Designing a minibinder against a DUF5069 domain-containing protein

The target was a DUF5069 domain-containing protein from a Vulcanimicrobiota bacterium.

Target sequence: MDLTKNAPRSPKDKHAGLVSLKRTIDKAKAHNEGHLGEYDYDCPHDKPLFEFLGTDGGTFARKVKELDTDGAIAGWVQSESLSKKSPADIEAFNAERMRWHPEPGTGSEKYFKDLRDKVAPGRSEIVTWFDLLDLDEGRTVPQATKLD

Starting binder: QPPPTNAADAETLEDLMAAIDPELAARVRSGEISEEEGEREFRRENPELLEFAKMVPGGLRRVQ

Structure prediction before any mutation:
Amino acid sequence: MDLTKNAPRSPKDKHAGLVSLKRTIDKAKAHNEGHLGEYDYDCPHDKPLFEFLGTDGGTFARKVKELDTDGAIAGWVQSESLSKKSPADIEAFNAERMRWHPEPGTGSEKYFKDLRDKVAPGRSEIVTWFDLLDLDEGRTVPQATKLD
Amino acid sequence: QPPPTNAADAETLEDLMAAIDPELAARVRSGEISEEEGEREFRRENPELLEFAKMVPGGLRRVQ
Repeated sequence: MDLTKNAPRSPKDKHAGLVSLKRTIDKAKAHNEGHLGEYDYDCPHDKPLFEFLGTDGGTFARKVKELDTDGAIAGWVQSESLSKKSPADIEAFNAERMRWHPEPGTGSEKYFKDLRDKVAPGRSEIVTWFDLLDLDEGRTVPQATKLD
Repeated sequence: QPPPTNAADAETLEDLMAAIDPELAARVRSGEISEEEGEREFRRENPELLEFAKMVPGGLRRVQ
């Protein structure tokens, strides 16, 4: 995976029933190949996934190199981690990740808003990290939260 | 009075501090505290901000 030429897959894309996983696989491959470009592996997007799976960034990258394909990696994730989780645990993880946003009134929120206004002027309704990543990487984020 | 600095345009920790915590930045500029002391306080008050900046390509590069 060459992240100097392509964006990783959306953090919203599901694999093995989990958001984040496809994106983190792409970043792990780029990390293993020395092709991260300006992206960072084992960043705040990746760490909650590793924690949920009971693994870490080093172990995950090693398994991605060994297994290579999305299907084989899903099999490992299912057998080693998800077999110990309920469907409700998985859904709660996905819901929390999908609504992940900076804490109001903090420096992180200020940084988020400044970045949002730079990459997507006029999208002040955008408040989640996952939506901002999609906008920054040129994916469509619909205005589905209108109160009309 | 300098204009507010957009944090997404910051190229240094000083720029980022000015955009995020202008009161702290003013204390450093006035000499109330040193640059080193200001940077330590900024990192302590914003422990994950620099990590969040790394999620987006082309984010802040000079903040260590």

All the structures and binding effects we discuss were predicted by computation, and none was measured.

Trial 1. Incorporating N6Y was predicted to reduce affinity sharply. In the binder's N-terminal loop, N6 rested against the target's D114. Tyrosine kept that contact and also reached D117 and K118. A bulky ring may have suited this charged surface poorly, though the contacts alone did not explain the loss. We kept the starting design.

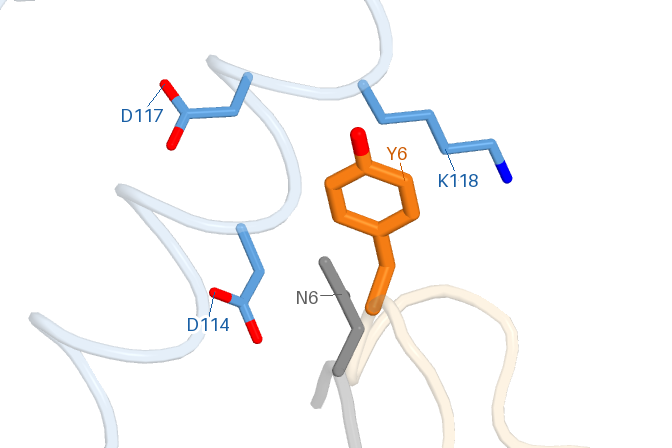
N6Y beside the target's D114, D117 and K118, with the old side chain gray, the new one orange and target residues blue. Throughout, dashed lines are the polar contacts of just the one model drawn; some don't hold up in repeat predictions, and the text doesn't count them.

Trial 2. For A7F, the predicted outcome was a large loss of affinity. In the same loop, A7 sat against the target's Y111 and D114, and its backbone hydrogen-bonded to D114. Phenylalanine made no lasting contact. Its neighbors let go too, including the binder's D9, which lost a salt bridge to K118. The ring probably dislodged the loop, and new bonds from the binder's G59 and R62 did not compensate.

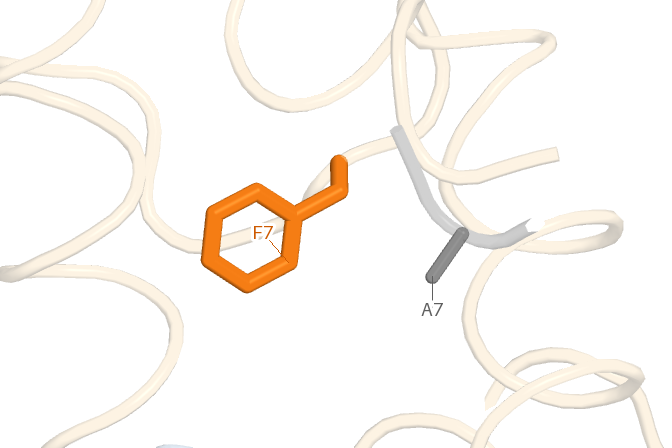
A7F, with the old binder laid onto the new pose and no target residue close enough to draw.

Trial 3. L49T with R61H appeared to impair binding in the model. L49, in the binder's fourth helix, had lain against the target's G107 and Y111, whereas threonine hydrogen-bonded to S108. In the second strand, H61 touched the target's E38 as arginine had. Losing the nonpolar contact may have cost more than the hydrogen bonds returned, but we could not separate the changes.

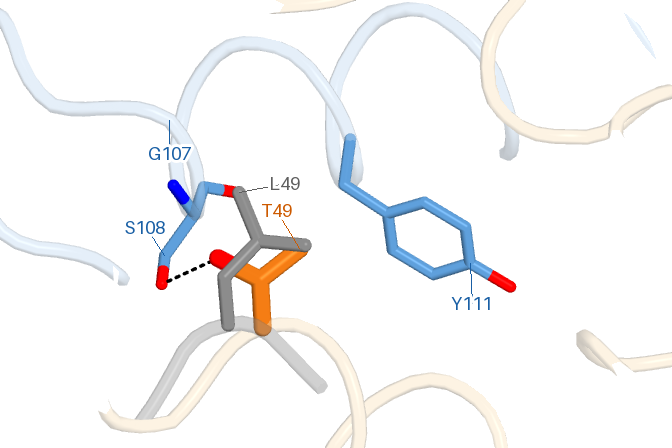
L49T near the target's G107, S108 and Y111.

Trial 4. Incorporating N6Q was expected to weaken binding greatly. Glutamine offered the same amide on a longer side chain and still touched the target's D114, so the contacts gave no explanation. With both glutamine and tyrosine faring badly, we inferred that this loop position preferred asparagine's compact shape.

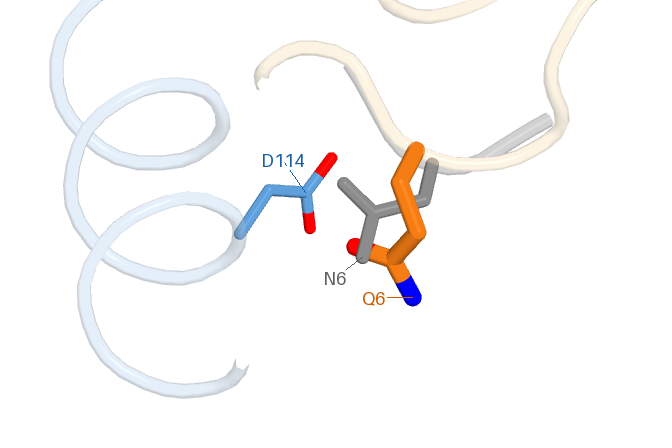
N6Q beside the target's D114.

Trial 5. For A19V, the prediction was essentially unchanged affinity. A19, in the binder's first helix, only grazed the target's K110, and valine brushed K110 and D114. This position probably lay too near the edge for a little extra bulk to matter. The starting design remained the best design so far.

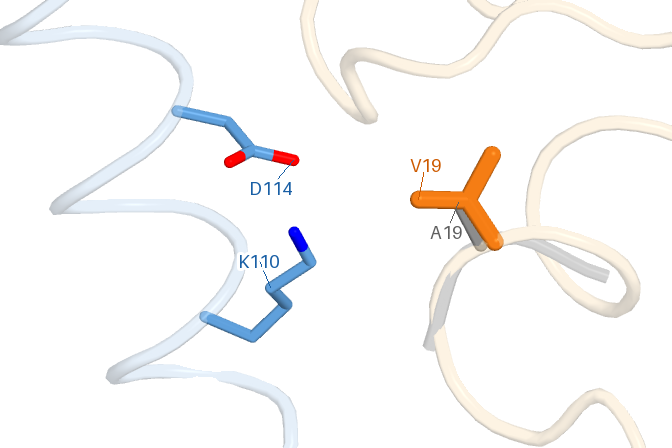
A19V near the target's K110 and D114.

Trial 6. R40A with A53F appeared to improve binding in the model. Position 40, in the binder's third helix, had no persistent target contact before or after. Position 53, in the first strand, met the target's Y111 as either residue, but phenylalanine offered that ring a broader nonpolar partner.

The pose shifted as well. The binder's L16 reached Y111, N46 hydrogen-bonded to S108 and P47 met P44, while L49 left G107 and F52 left P44 and W100. Aromatic packing was a plausible reason for the gain, although neither change was tried alone. We carried both forward.

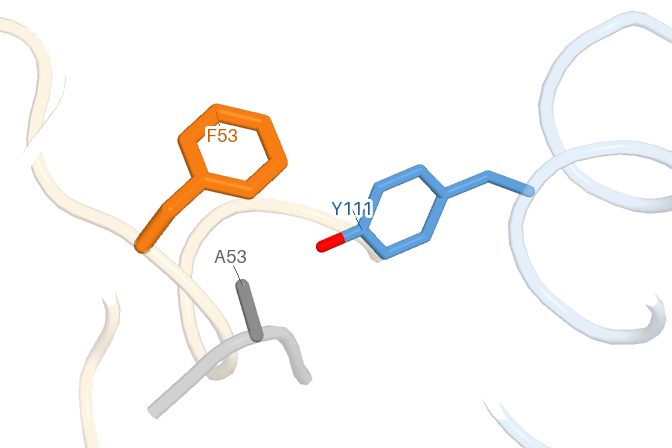
A53F beside the target's Y111, with the old binder laid onto the new pose.

Trial 7. Incorporating A7R and F52H was predicted to lower affinity severely. F52, in the fourth helix, had occupied a largely hydrophobic patch formed by the target's Y111, L115, W129, L132, L133 and D136. The binder now adopted a different pose, with the more polar histidine against W100. R7 abandoned Y111 and D114 for a salt bridge to E38. Either change could have upset the arrangement.

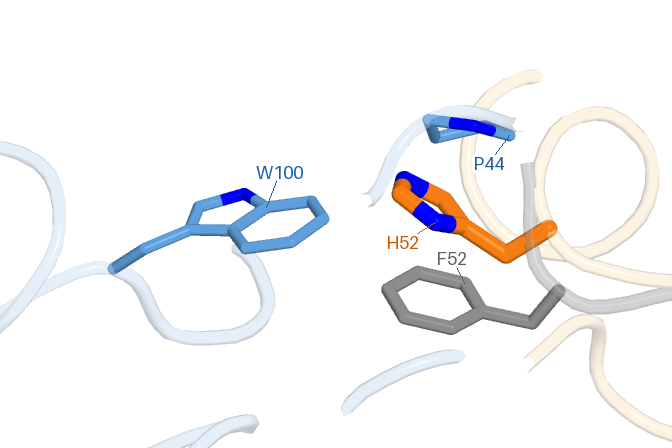
F52H with the target's P44 and W100, the old binder laid onto the new pose.

Trial 8. For L49H with V63H, the predicted outcome was much weaker affinity. H49 retained leucine's contacts with the target's S108 and W129 but lost Y111. In the binder's C-terminal loop, V63 had touched E38 and Y39, while histidine found no stable partner. Hydrogen bonds from the binder's N46 and K54 also disappeared. One or both sites may have needed a nonpolar side chain.

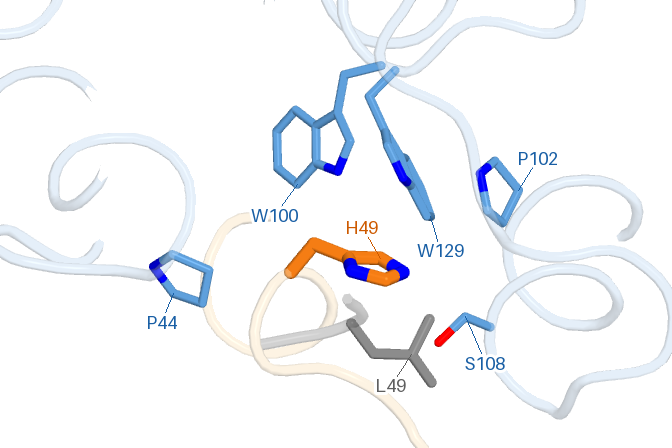
L49H near the target's S108, W100 and W129, with the old binder laid onto the new pose.

Trial 9. E48K with L49I appeared to damage modelled binding badly. In the fourth helix, E48 had rested on the target's W100 and W129, with its backbone bonded to H45. Lysine merely skimmed S108. Isoleucine kept Y111 but lost S108 and W129, and the pose shifted. Either the charge reversal or isoleucine's branching near the backbone might have unsettled the helix.

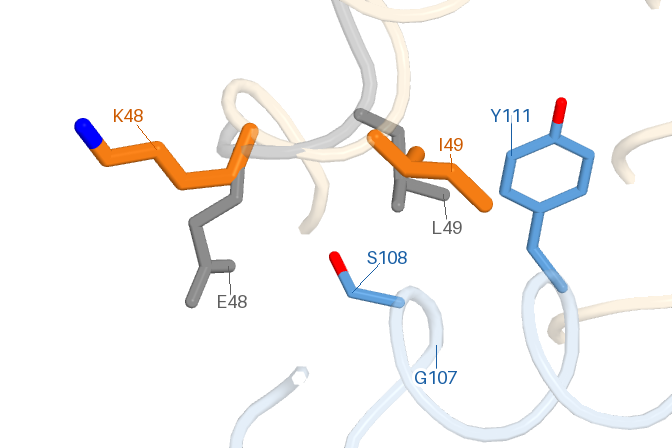
L49I and E48K near the target's G107, S108 and Y111, with the old binder laid onto the new pose.

Trial 10. Incorporating Q64R was predicted to boost affinity. The binder's terminal glutamine had made only glancing contacts. Arginine formed salt bridges with the target's E38 and D136 and lay against Y39, while its backbone hydrogen-bonded to K27. A long, positive side chain seemed well matched to these acidic groups.

The pose also moved, bringing the binder's L49 onto G107 and E48 onto S108, and undoing the L16, N46 and P47 contacts gained in trial 6. This became the best design so far.

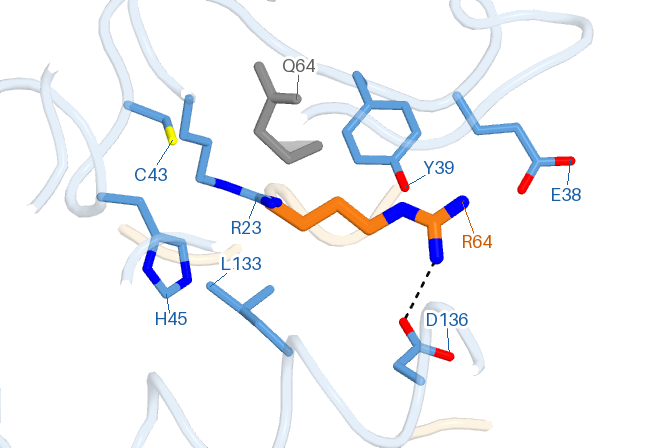
Q64R among target residues including E38, Y39 and D136, with the old binder laid onto the new pose.

Trial 11. For E48R with R64Q, the prediction was little change in affinity. R48 only brushed the target's S108, where glutamate had packed. Q64 lost the salt bridges but kept the K27 bond and Y39 contact, and added a backbone hydrogen bond with the target's D40. The salt bridges therefore seemed replaceable, unless R48 offset their loss. We retained E48 and R64.

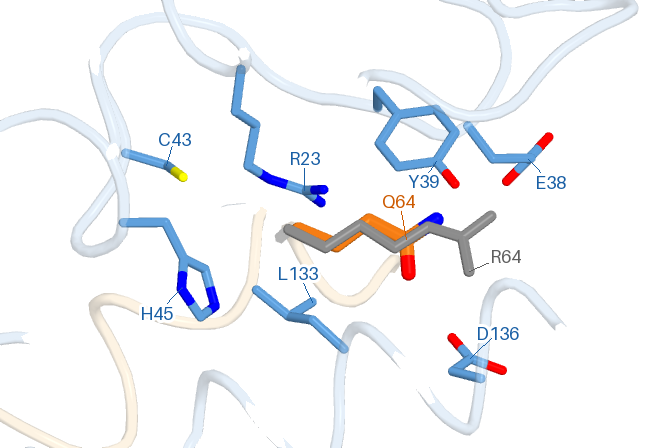
R64Q among target residues including E38, Y39 and D136.

Trial 12. V63W appeared to impair binding heavily in the model. Valine, in the C-terminal loop, had by now settled against the target's D40 and C43. Tryptophan instead occupied the patch around Y111, L115, W129 and L133. The binder's F52 and R62 both lost Y111, and R62 lost L115. We inferred that the large ring competed with useful neighbors for the same surface.

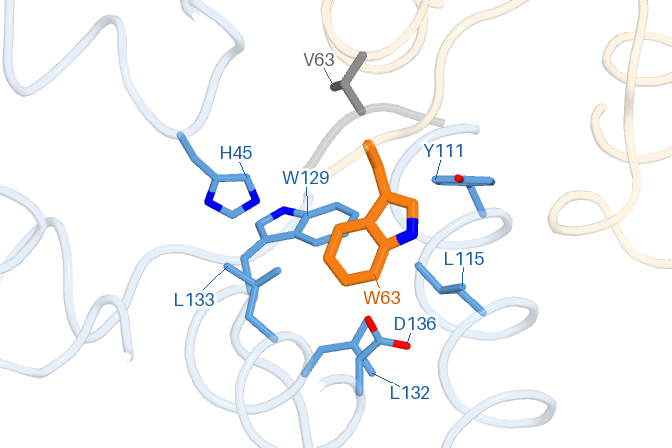
V63W among target residues including Y111, L115, W129 and L133.

Trial 13. Incorporating F53Y was expected to reduce affinity. Tyrosine still met the target's Y111 from the first strand, but the binder's E48 lost S108 and R62 lost its salt bridge to D136. The added hydroxyl gained no hydrogen bond to the target and may have disturbed the fit.

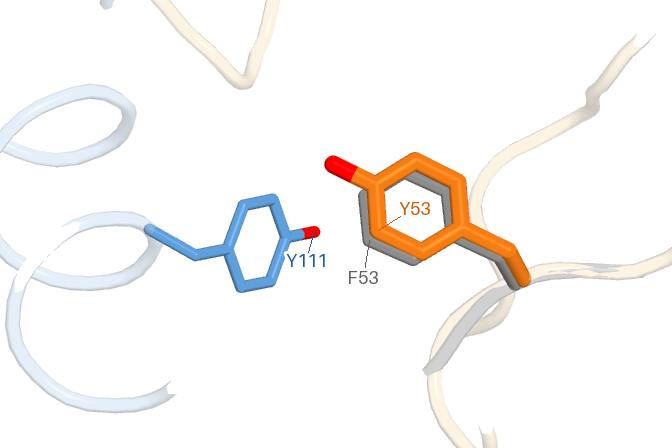
F53Y beside the target's Y111.

Trial 14. For A7E with E51M, the predicted outcome was a steep drop in affinity. M51, in the fourth helix, packed against the target's P44, which glutamate had scarcely reached, and the binder's E48 gained contacts with P102 and E103. However, E7 lost its hold on Y111 and D114, and the neighboring N6 and A8 lost contacts too. Repulsion from D114 may have added to the cost of replacing a small residue.

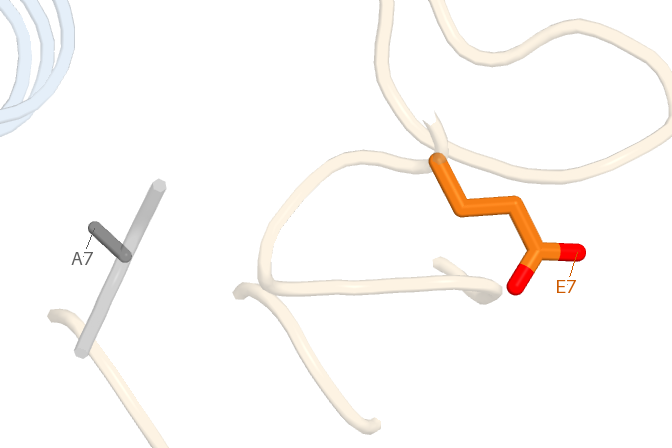
A7E, with the old binder laid onto the new pose and no target residue close enough to draw.

Trial 15. E48D appeared to have no real effect on modelled binding. The shorter aspartate kept the charge but just grazed the target's S108, suggesting that this contact from the fourth helix contributed little. We kept glutamate.

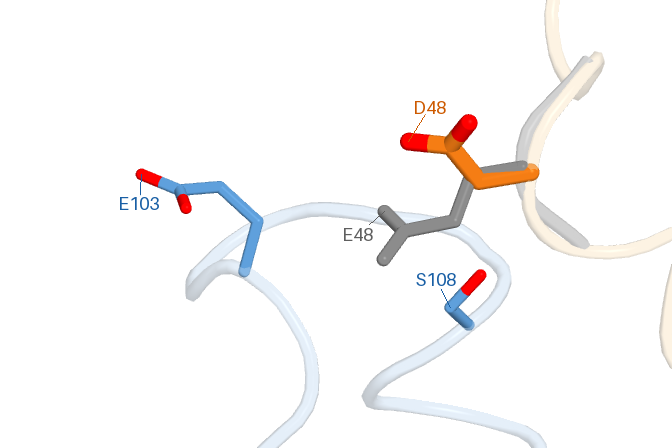
E48D near the target's E103 and S108.

Trial 16. Incorporating A7L and K54V was predicted to cut affinity substantially. Leucine preserved alanine's contacts and added the target's K110, but the binder's I20 lost Y111. In the first strand, valine could not maintain K54's salt bridge to the target's D40. Crowding near Y111, the missing charge pair, or both might have been responsible.

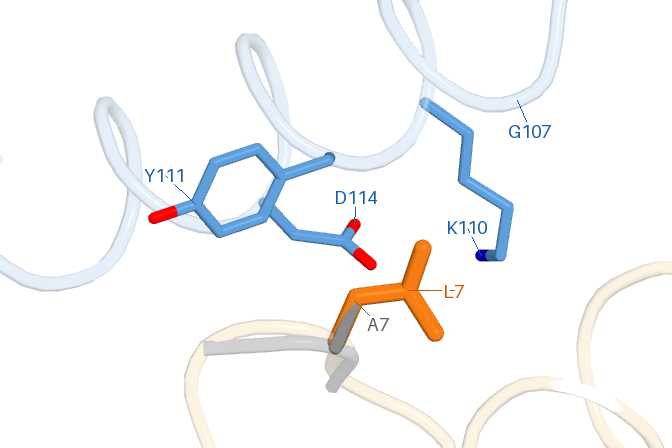
A7L beside the target's G107, K110, Y111 and D114.

The best design overall came from trial 10 and carried R40A, A53F and Q64R. It was predicted to bind far better than the start, with a confidently modelled interface.

Final binder: QPPPTNAADAETLEDLMAAIDPELAARVRSGEISEEEGEAEFRRENPELLEFFKMVPGGLRRVR

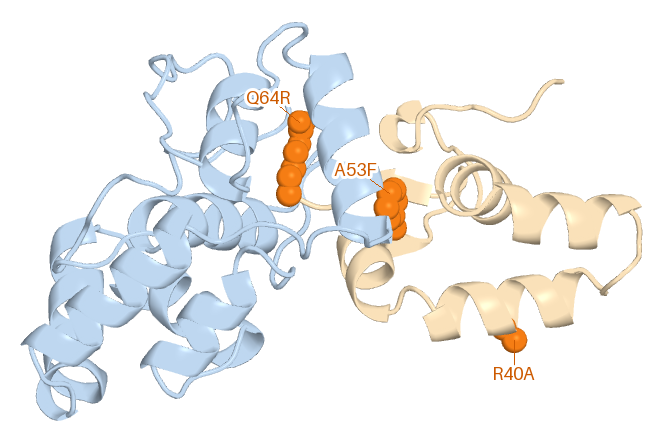
The final complex, with the target pale blue, the binder pale orange and side chains that differ from the start as orange spheres.

So what did this target want? The predictions favored nonpolar packing around its Y111, supplied by the binder's I20, L49, F52 and F53, with F52 also reaching W100 and W129. Phenylalanine did better than tyrosine at 53. Every design replacing L49 or F52 fared worse, though each carried a second change.

Along the target's D114, L115 and K118, the predictions favored a close-fitting binder loop, with asparagine at 6, alanine at 7 and the acidic D9 facing K118. At the other end, the binder's K54, R61, R62 and R64 supplied positive partners for the target's E38, D40 and D136, although R64 may have been replaceable. Binder position 19 tolerated valine, and 48 tolerated aspartate.

The predictions argued against larger residues at binder positions 6 and 7, and against replacing the compact V63 with a bulky ring, even when the new side chain touched more of the target.